Designing a nanobody against bacterial TsaE

Our target is TsaE, a bacterial protein that helps make the tRNA modification threonylcarbamoyladenosine. The site is built mostly from loops and helices, and it mixes acidic side chains, exposed backbone and nonpolar patches.

Here is the target: MKKELRLQEIQKIQLNLQKPCLVFLYGDLGAGKTTLSQSIINNQLSGKVSVTSPTYVYYNRYEDIYHFDLYRIRDYDEFVSIGGEEILDNNDGIILIEWPELLEKYYTPDIKIILSKTQDNLKREIEIESIIPQNHCFG

And here is our starting nanobody: DVQLVESGGGLVQPGGSLRLSCAASESIAGLNKLAWYRQGPGEQRELVAVIYSDGSTNYADSVKGRFTISRDNAKNMVYLLMSNLRPEDTAVYYCNRENRNPWGQGTQVTVSS

Predicted structure:
């Protein structure tokens, strides 16, 4: 699925993610990955959580949702050293990974989301691809 | 690295039954999620059945009531019992844990009269 969305539409996007689910989020810096991640987490928890960027701490946990940002992770060994492999291998919930490229050799996501800037600074192109379709990942 | 090797596929008539096996190279007792997937001709790979370490299971709607996943931690085996097979169940079937690469070669199931 490929759409062009305004930024405020990204903040309100509703995805019905079925557990367990591994999501890879792609896009350049400033494309809206963290905004989308915040919207997904808030929607899944039926309430408000203070979602902060995990860039400097590598990941945050919100109940059974993990939100990773691997921008500062150099290689797979560092991902393992922060406990990432144990988290991904024991997922009972939802894992959202920004900057997932280093994991592509090691994991196949259920869902790939690609955010791109457009000529209009107030719009983004979003592509959502179900890589491993699960009857319960797209409700 | 746990390697999972699929076997037990074959040609079967509609309405028939088949049991797929998945042999693990190492202990599966510590692995939470183990699953069967399938990929039909020209289609994306899809999740068919999941079994968790606590014994709970989940199934795709298309196979619910016809397929049963099980695990035998002592033998390091995962099974998929398929019954009342239909032509649309024709696919290569794969066993995997937690979305891990690389995937095995799979086992072909062909349902045809």
């Amino acid at each position: 699925m490929k759409k062009e969305l305004r930024l405020q539409e990204i903040q309100k996007i509703q995805l019905n993610l079925q557990k367990p689910c591994l999501v890879f989020l792609y896009g350049d810096l400033g494309a809206g990955k963290t905004t989308l991640s915040q919207s997904i987490i808030n929607n899944q928890l039926s309430g408000k959580v203070s979602v902060t960027s995990p860039t400097y701490v590598y990941y945050n946990r919100y109940e059974d949702i993990y939100h990773f940002d691997l921008y500062r992770i150099r290689d797979y060994d560092e991902f393992v050293s922060i406990g990432g492999e144990e988290i991904l291998d024991n997922n009972d919930g939802i894992i959202l990974i920004e900057w997932p490229e280093l994991l592509e050799k090691y994991y196949t996501p259920d869902i790939k989301i690609i955010l791109s800037k457009t000529q209009d600074n107030l719009k983004r192109e979003i592509e959502i691809e179900s890589i491993i379709p699960q009857n319960h990942c797209f409700g | 690295d746990v390697q999972l090797v699929e076997s037990g596929g074959g040609l079967v008539q509609p309405g028939g039954s088949l049991r797929l096996s998945c042999a693990a190279s190492e202990s599966i007792a510590g692995l939470n999620k183990l699953a069967w997937y399938r990929q039909g001709p020209g289609e994306q790979r899809e999740l068919v059945a999941v079994i968790y370490s606590d014994g709970s299971t989940n199934y795709a709607d298309s196979v619910k009531g016809r397929f049963t996943i099980s695990r035998d931690n002592a033998k390091n085996m995962v099974y998929l019992l398929m019954s009342n097979l239909r032509p649309e169940d024709t696919a290569v079937y794969y066993c995997n844990r937690e979305n891990r690469n690389p995937w095995g070669q799979g086992t072909q199931v062909t349902v045809s009269s």

The structures and binding effects we discuss are all computed, so experiments might tell a different story. Residues are numbered sequentially along each chain, without an antibody scheme.

At the start, the binder's CDR3 loop makes most of the contacts. Its R97 forms a salt bridge with target D89, its R100 pairs with target E85 and D89, and its N99 and N101 hydrogen bond along the target backbone around Y106 to T108. From the framework, Y37 and W103 rest on target I132. Each round modifies the current lead, beginning with this design.

Round one is R100Y/N101W, in CDR3. This variant's engagement with the target is predicted to fade sharply. Binder R100 had its salt bridges and a hydrogen bond to target Y107, while binder N101 bonded to the backbone of target E104, Y106 and Y107. With bulky aromatics in their place, no reliable pose emerges. Lost charge or crowding could be responsible, and we keep the start.

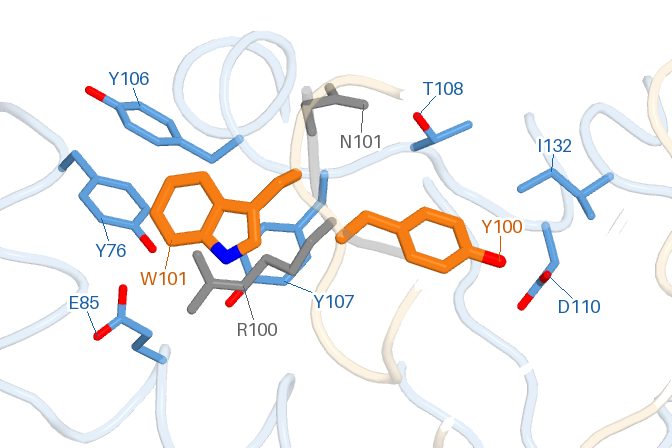
R100Y/N101W is laid onto the earlier pose near target E85, Y107 and T108, with old side chains gray, new ones orange and target residues blue. Each close-up shows one of several predicted models, with close polar atoms joined by dashes; a bond that most other predictions lack is treated as absent in the text.

Round two is K33Q/E98R, in CDR1 and CDR3. The predicted change in binding is an increase. Binder position 33 leaves target P20 to hydrogen bond with target D92 and the N91 backbone. Binder position 98 leaves target D89, settles against P20 and bonds to its backbone. Removing a glutamate beside an aspartate plausibly relieves repulsion, though we cannot credit either replacement alone. Both enter the current lead.

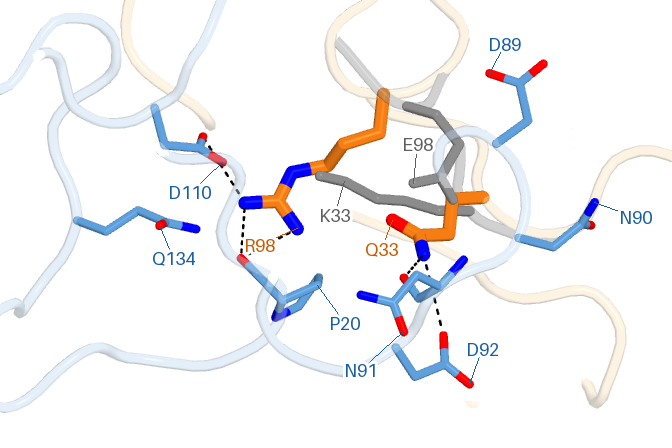
K33Q/E98R is shown with target P20, D89, N91 and D92.

Round three is R98F, which is predicted to show much weaker binding than the current lead. Phenylalanine still lies against target P20, but it gives up the backbone hydrogen bond and the positive charge. In this setting, packing alone seems insufficient, so arginine stays.

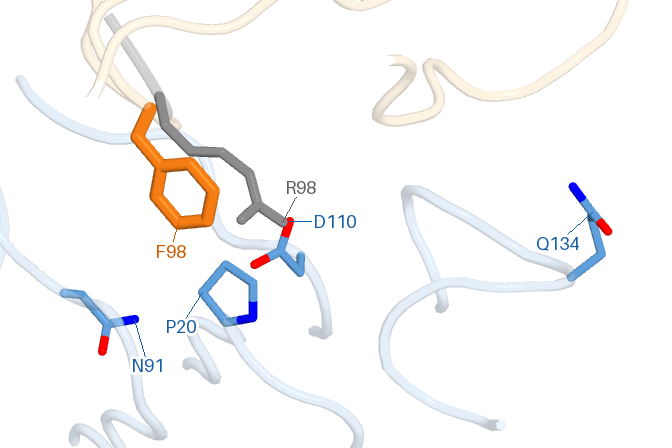
R98F is shown with target P20, N91 and D110.

Round four gives us mutant N99H, with binding predicted to be diminished. Histidine keeps the main-chain pairing with target T108 and a bond to D110, and touches more of that loop. But asparagine's side-chain bond to the T108 backbone disappears, as does a bond from binder N101 to the target K105 backbone. Extra contact apparently cannot repay those losses, and we keep asparagine.

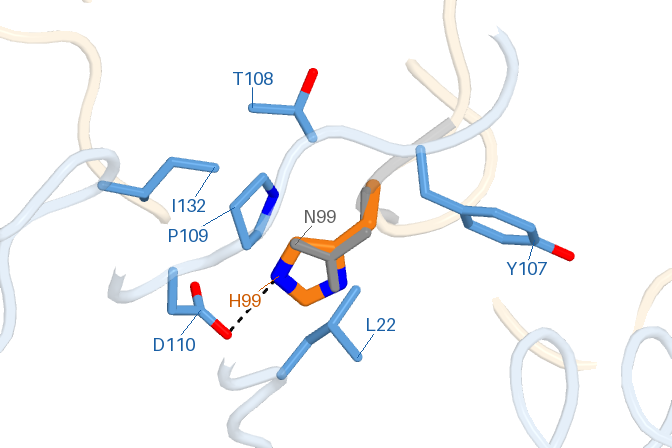
N99H is shown with target L22, T108, P109 and D110.

Round five is R97N/R100F. One would expect it to bind far more weakly than the current lead. Both arginines paired with the acidic target helix carrying E85 and D89. Neutral side chains cannot form those salt bridges, which may be why the variant finds no convincing placement. We set it aside.

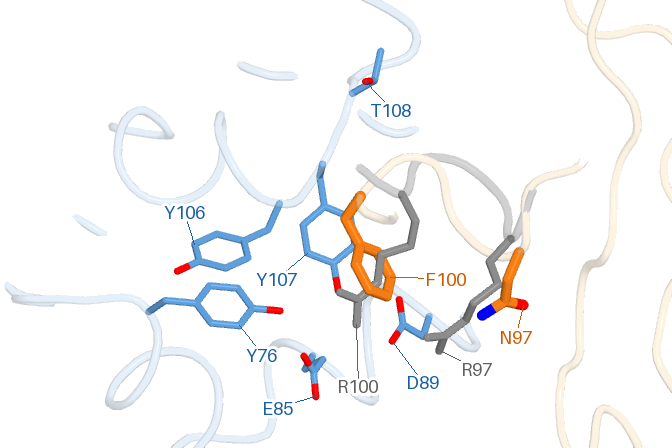
R97N/R100F is laid onto the earlier pose near target E85, D89 and Y107.

Round six is L31I/Q33R, in CDR1. Engagement with the target is expected to intensify. Binder position 31 has no lasting contact before or after. Binder R33 loses glutamine's hydrogen bonds and only grazes target P20, D89 and N90, while binder R98 moves from P20 to D89. These contacts do not explain the gain, although added positive charge may suit the acidic surroundings. We carry both replacements forward.

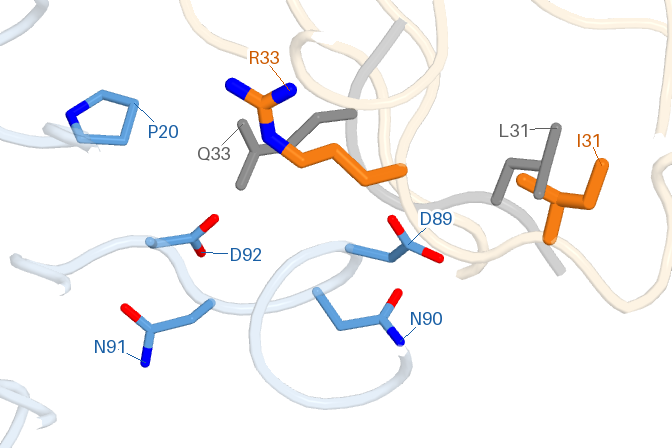
L31I/Q33R is shown with target P20, D89, N90 and D92.

Round seven is R100N, and the computed change in binding is a large decrease. Arginine lay against target E85 and Y107 and bridged to E85 and D89; with asparagine, there is no dependable pose. This isolates binder position 100 and suggests that its reach and charge help anchor the complex. Arginine stays.

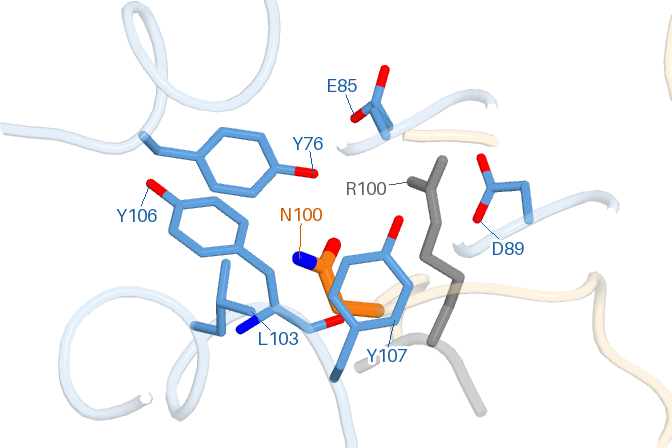
R100N is laid onto the earlier pose near target E85, D89 and Y107.

Round eight is N101W alone, which is predicted to bind much more weakly than the current lead. Asparagine's small amide fitted among hydrogen-bonding partners from target E104 to T108. Tryptophan is probably too bulky to do the same, and the variant cannot be placed with confidence. We keep asparagine.

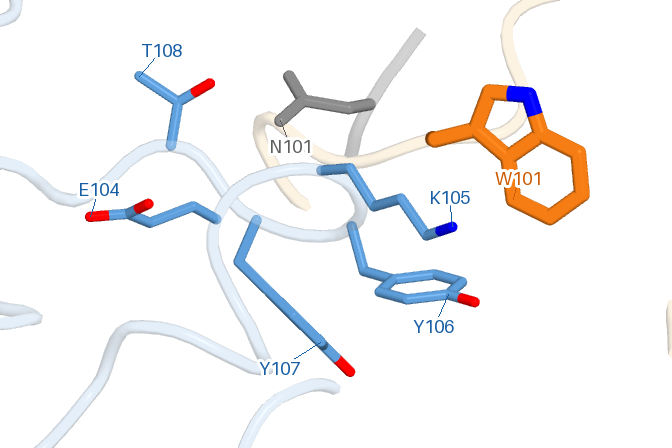
N101W is shown with target E104 through T108.

Round nine gives us mutant Y59G/R97F, with modelled binding greatly diminished. Binder F97 still touches target D89, but the salt bridge is gone. Binder position 59, in CDR2, has no stable contact either way, though glycine could loosen the nanobody itself. The lost charge is a plausible cause that we cannot isolate, and neither replacement is kept.

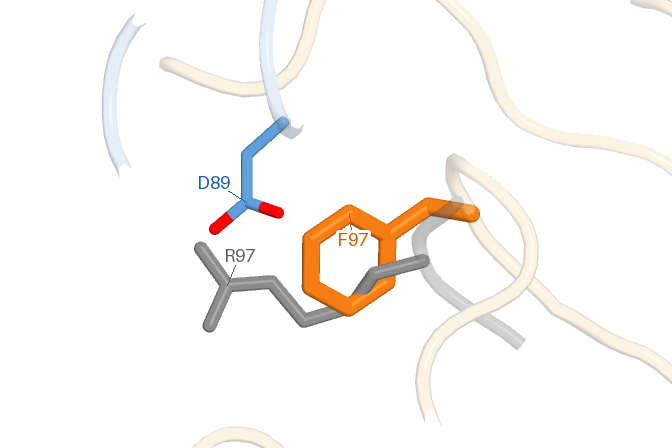
R97F is shown with target D89.

Round ten is N32V/N99Q. One would expect a far looser hold than the current lead's. Binder V32 sits against target N90, which asparagine only brushed. Binder Q99 retains the bonds to the target T108 backbone but loses D110. The pose also shifts, and framework Q44 lets go of target S130 and P133. The longer amide may fit poorly, though valine could contribute. We discard both.

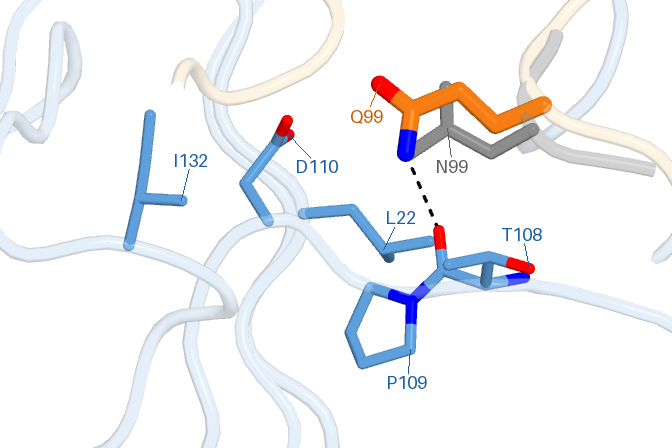
N99Q is shown with target T108, P109 and D110.

Round eleven is N32H/R98Y, and predicted engagement remains about steady. Binder H32 gains packing against target N90 and a hydrogen bond to D92. Binder Y98 trades arginine's contacts with target D89 and N91 for packing and a backbone bond at P20. Binder R33 also gains bonds to the target backbone. Gains and losses may cancel, and the current lead stands.

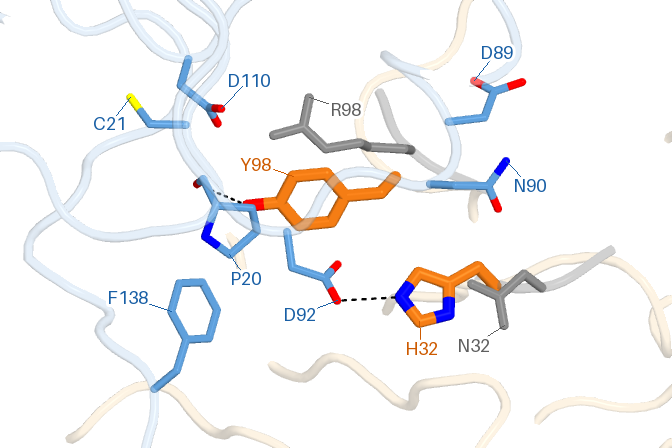
N32H/R98Y is shown with target P20, D89, N90 and D92.

Round twelve is Y52H, in CDR2. The predicted effect on binding is an increase. Histidine keeps tyrosine's hydrogen bond to target D92 without pressing against it. Meanwhile binder R33 bonds to the backbone of target L88 and D89 and leans on N90, and binder R98 leaves D89. The smaller ring may let R33 settle in. This becomes the current lead.

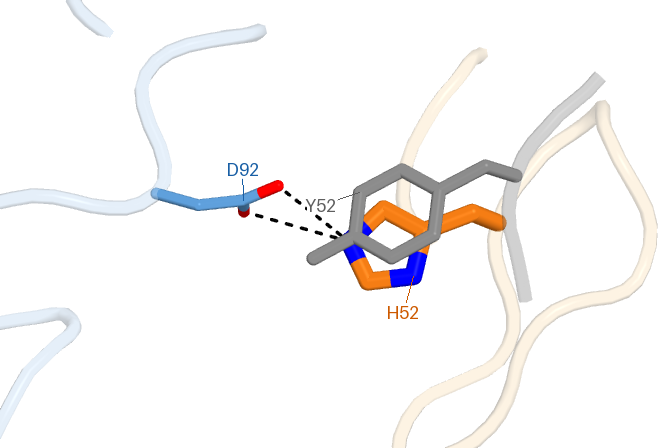
Y52H is shown with target D92.

Round thirteen is N32I/R100D, which is predicted to show far weaker binding than the current lead. Isoleucine cannot reproduce binder N32's hydrogen bond to target N90, and aspartate brings negative charge where arginine paired with target E85 and D89. No trustworthy pose remains. Repulsion is a reasonable suspect, though the replacements come together, and we keep neither.

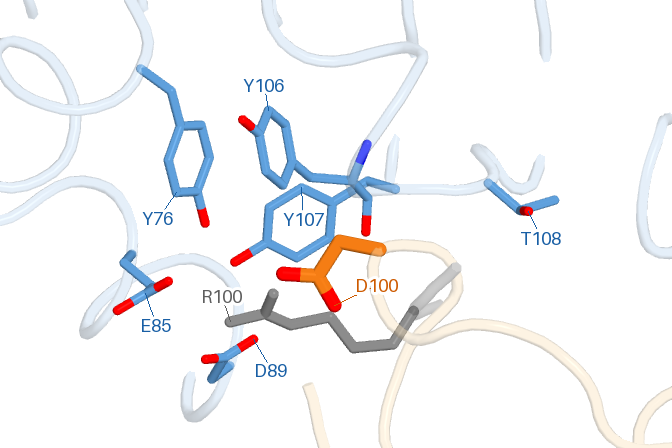
R100D is laid onto the earlier pose near target E85, D89 and Y107.

Round fourteen revisits mutant R98F, with predicted binding roughly preserved. Phenylalanine stays on target P20 but lacks arginine's backbone bond there and its salt bridge to D110, while binder V50 picks up target F138. Why does this differ from round three? Perhaps the binder, now carrying I31, R33 and H52, depends less on position 98. With no clear gain, arginine stays.

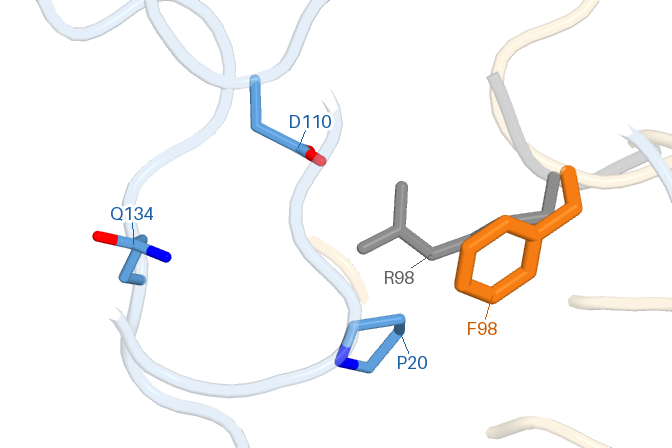
R98F is shown with target P20, D110 and Q134.

Round fifteen is N99S/R100Y. One would expect it to bind much more weakly than the current lead. Binder N99 reached target L22, T108 and D110, and binder R100 held the acidic helix. The variant has no well-defined pose, plausibly because serine is too short and tyrosine uncharged. We drop it.

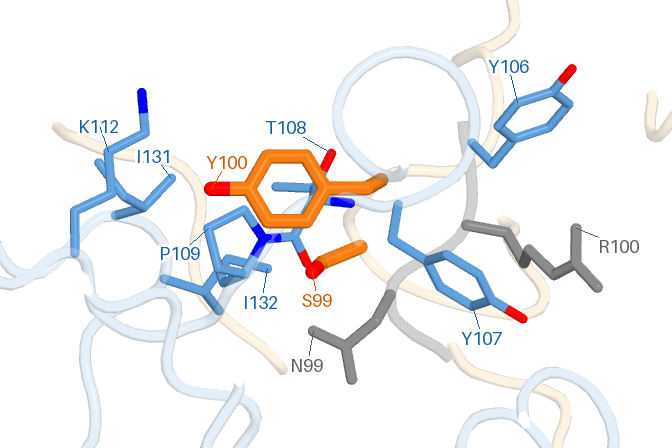
N99S/R100Y is laid onto the earlier pose near target Y107, T108 and P109.

Round sixteen is N99M/R100S, and engagement is expected to fade steeply. Methionine lacks the amide that bonded to target T108 and D110, and serine lacks the charge that held target E85 and D89. Again the placement is uncertain, so we can only infer that these losses matter. The current lead is unchanged.

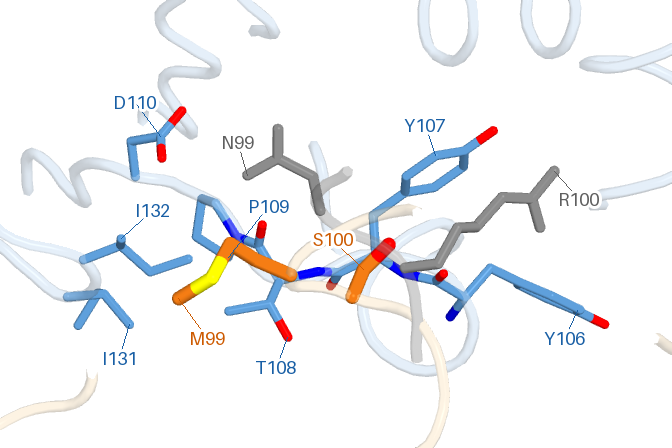
N99M/R100S is laid onto the earlier pose near target Y107, T108 and D110.

Round seventeen is R33Q/N99S. The computed change in binding is a decrease. Binder Q33 still bonds to target N91 and D92, but loses the salt bridge and the backbone bonds at L88 and D89. Binder S99 keeps only the main-chain pairing with target T108. Either loss could matter, and neither replacement goes forward.

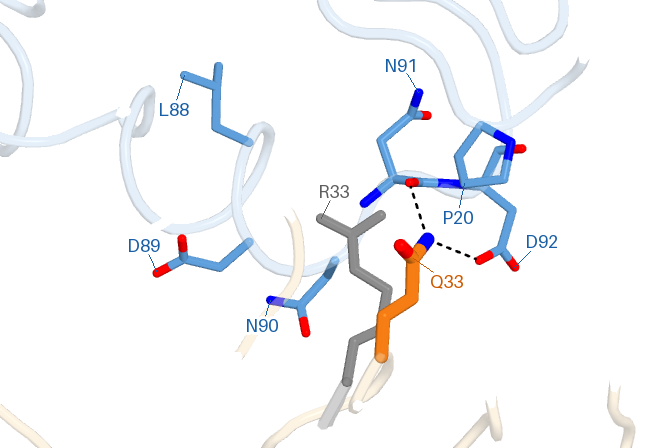
R33Q is shown with target L88, D89, N91 and D92.

The best design is therefore the one from round twelve, carrying L31I/K33R/Y52H/E98R. It is predicted to bind far better than the start, with moderate confidence in the modelled interface.

Here is its sequence: DVQLVESGGGLVQPGGSLRLSCAASESIAGINRLAWYRQGPGEQRELVAVIHSDGSTNYADSVKGRFTISRDNAKNMVYLLMSNLRPEDTAVYYCNRRNRNPWGQGTQVTVSS

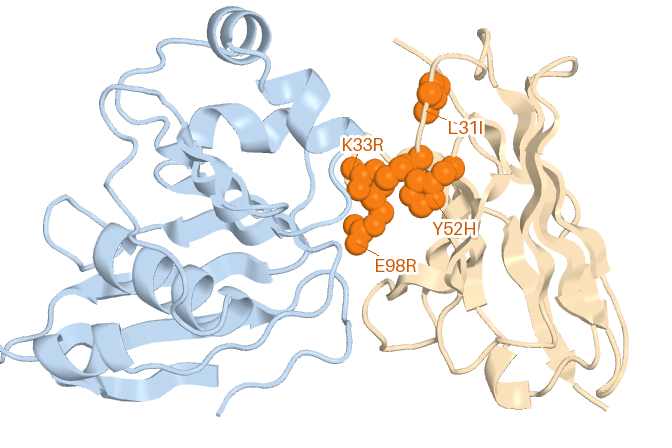
The whole final complex shows the target in pale blue and the binder in pale orange, with side chains that differ from the start as orange spheres.

So what does this target want? The predictions favor long, positive side chains facing target E85 and D89: arginine at binder position 100, and probably at 97. They favor compact asparagines at binder positions 99 and 101, bonding to the exposed target backbone. Around target D92, they favor histidine at binder position 52 and arginine at 33, although that arginine is never tested alone. Arginine also suits binder position 98, where aromatics are tolerated only in the later designs. What they discourage is removing or reversing the charge at binder positions 97 and 100, resizing the side chain at 99, or putting a bulky ring at 101.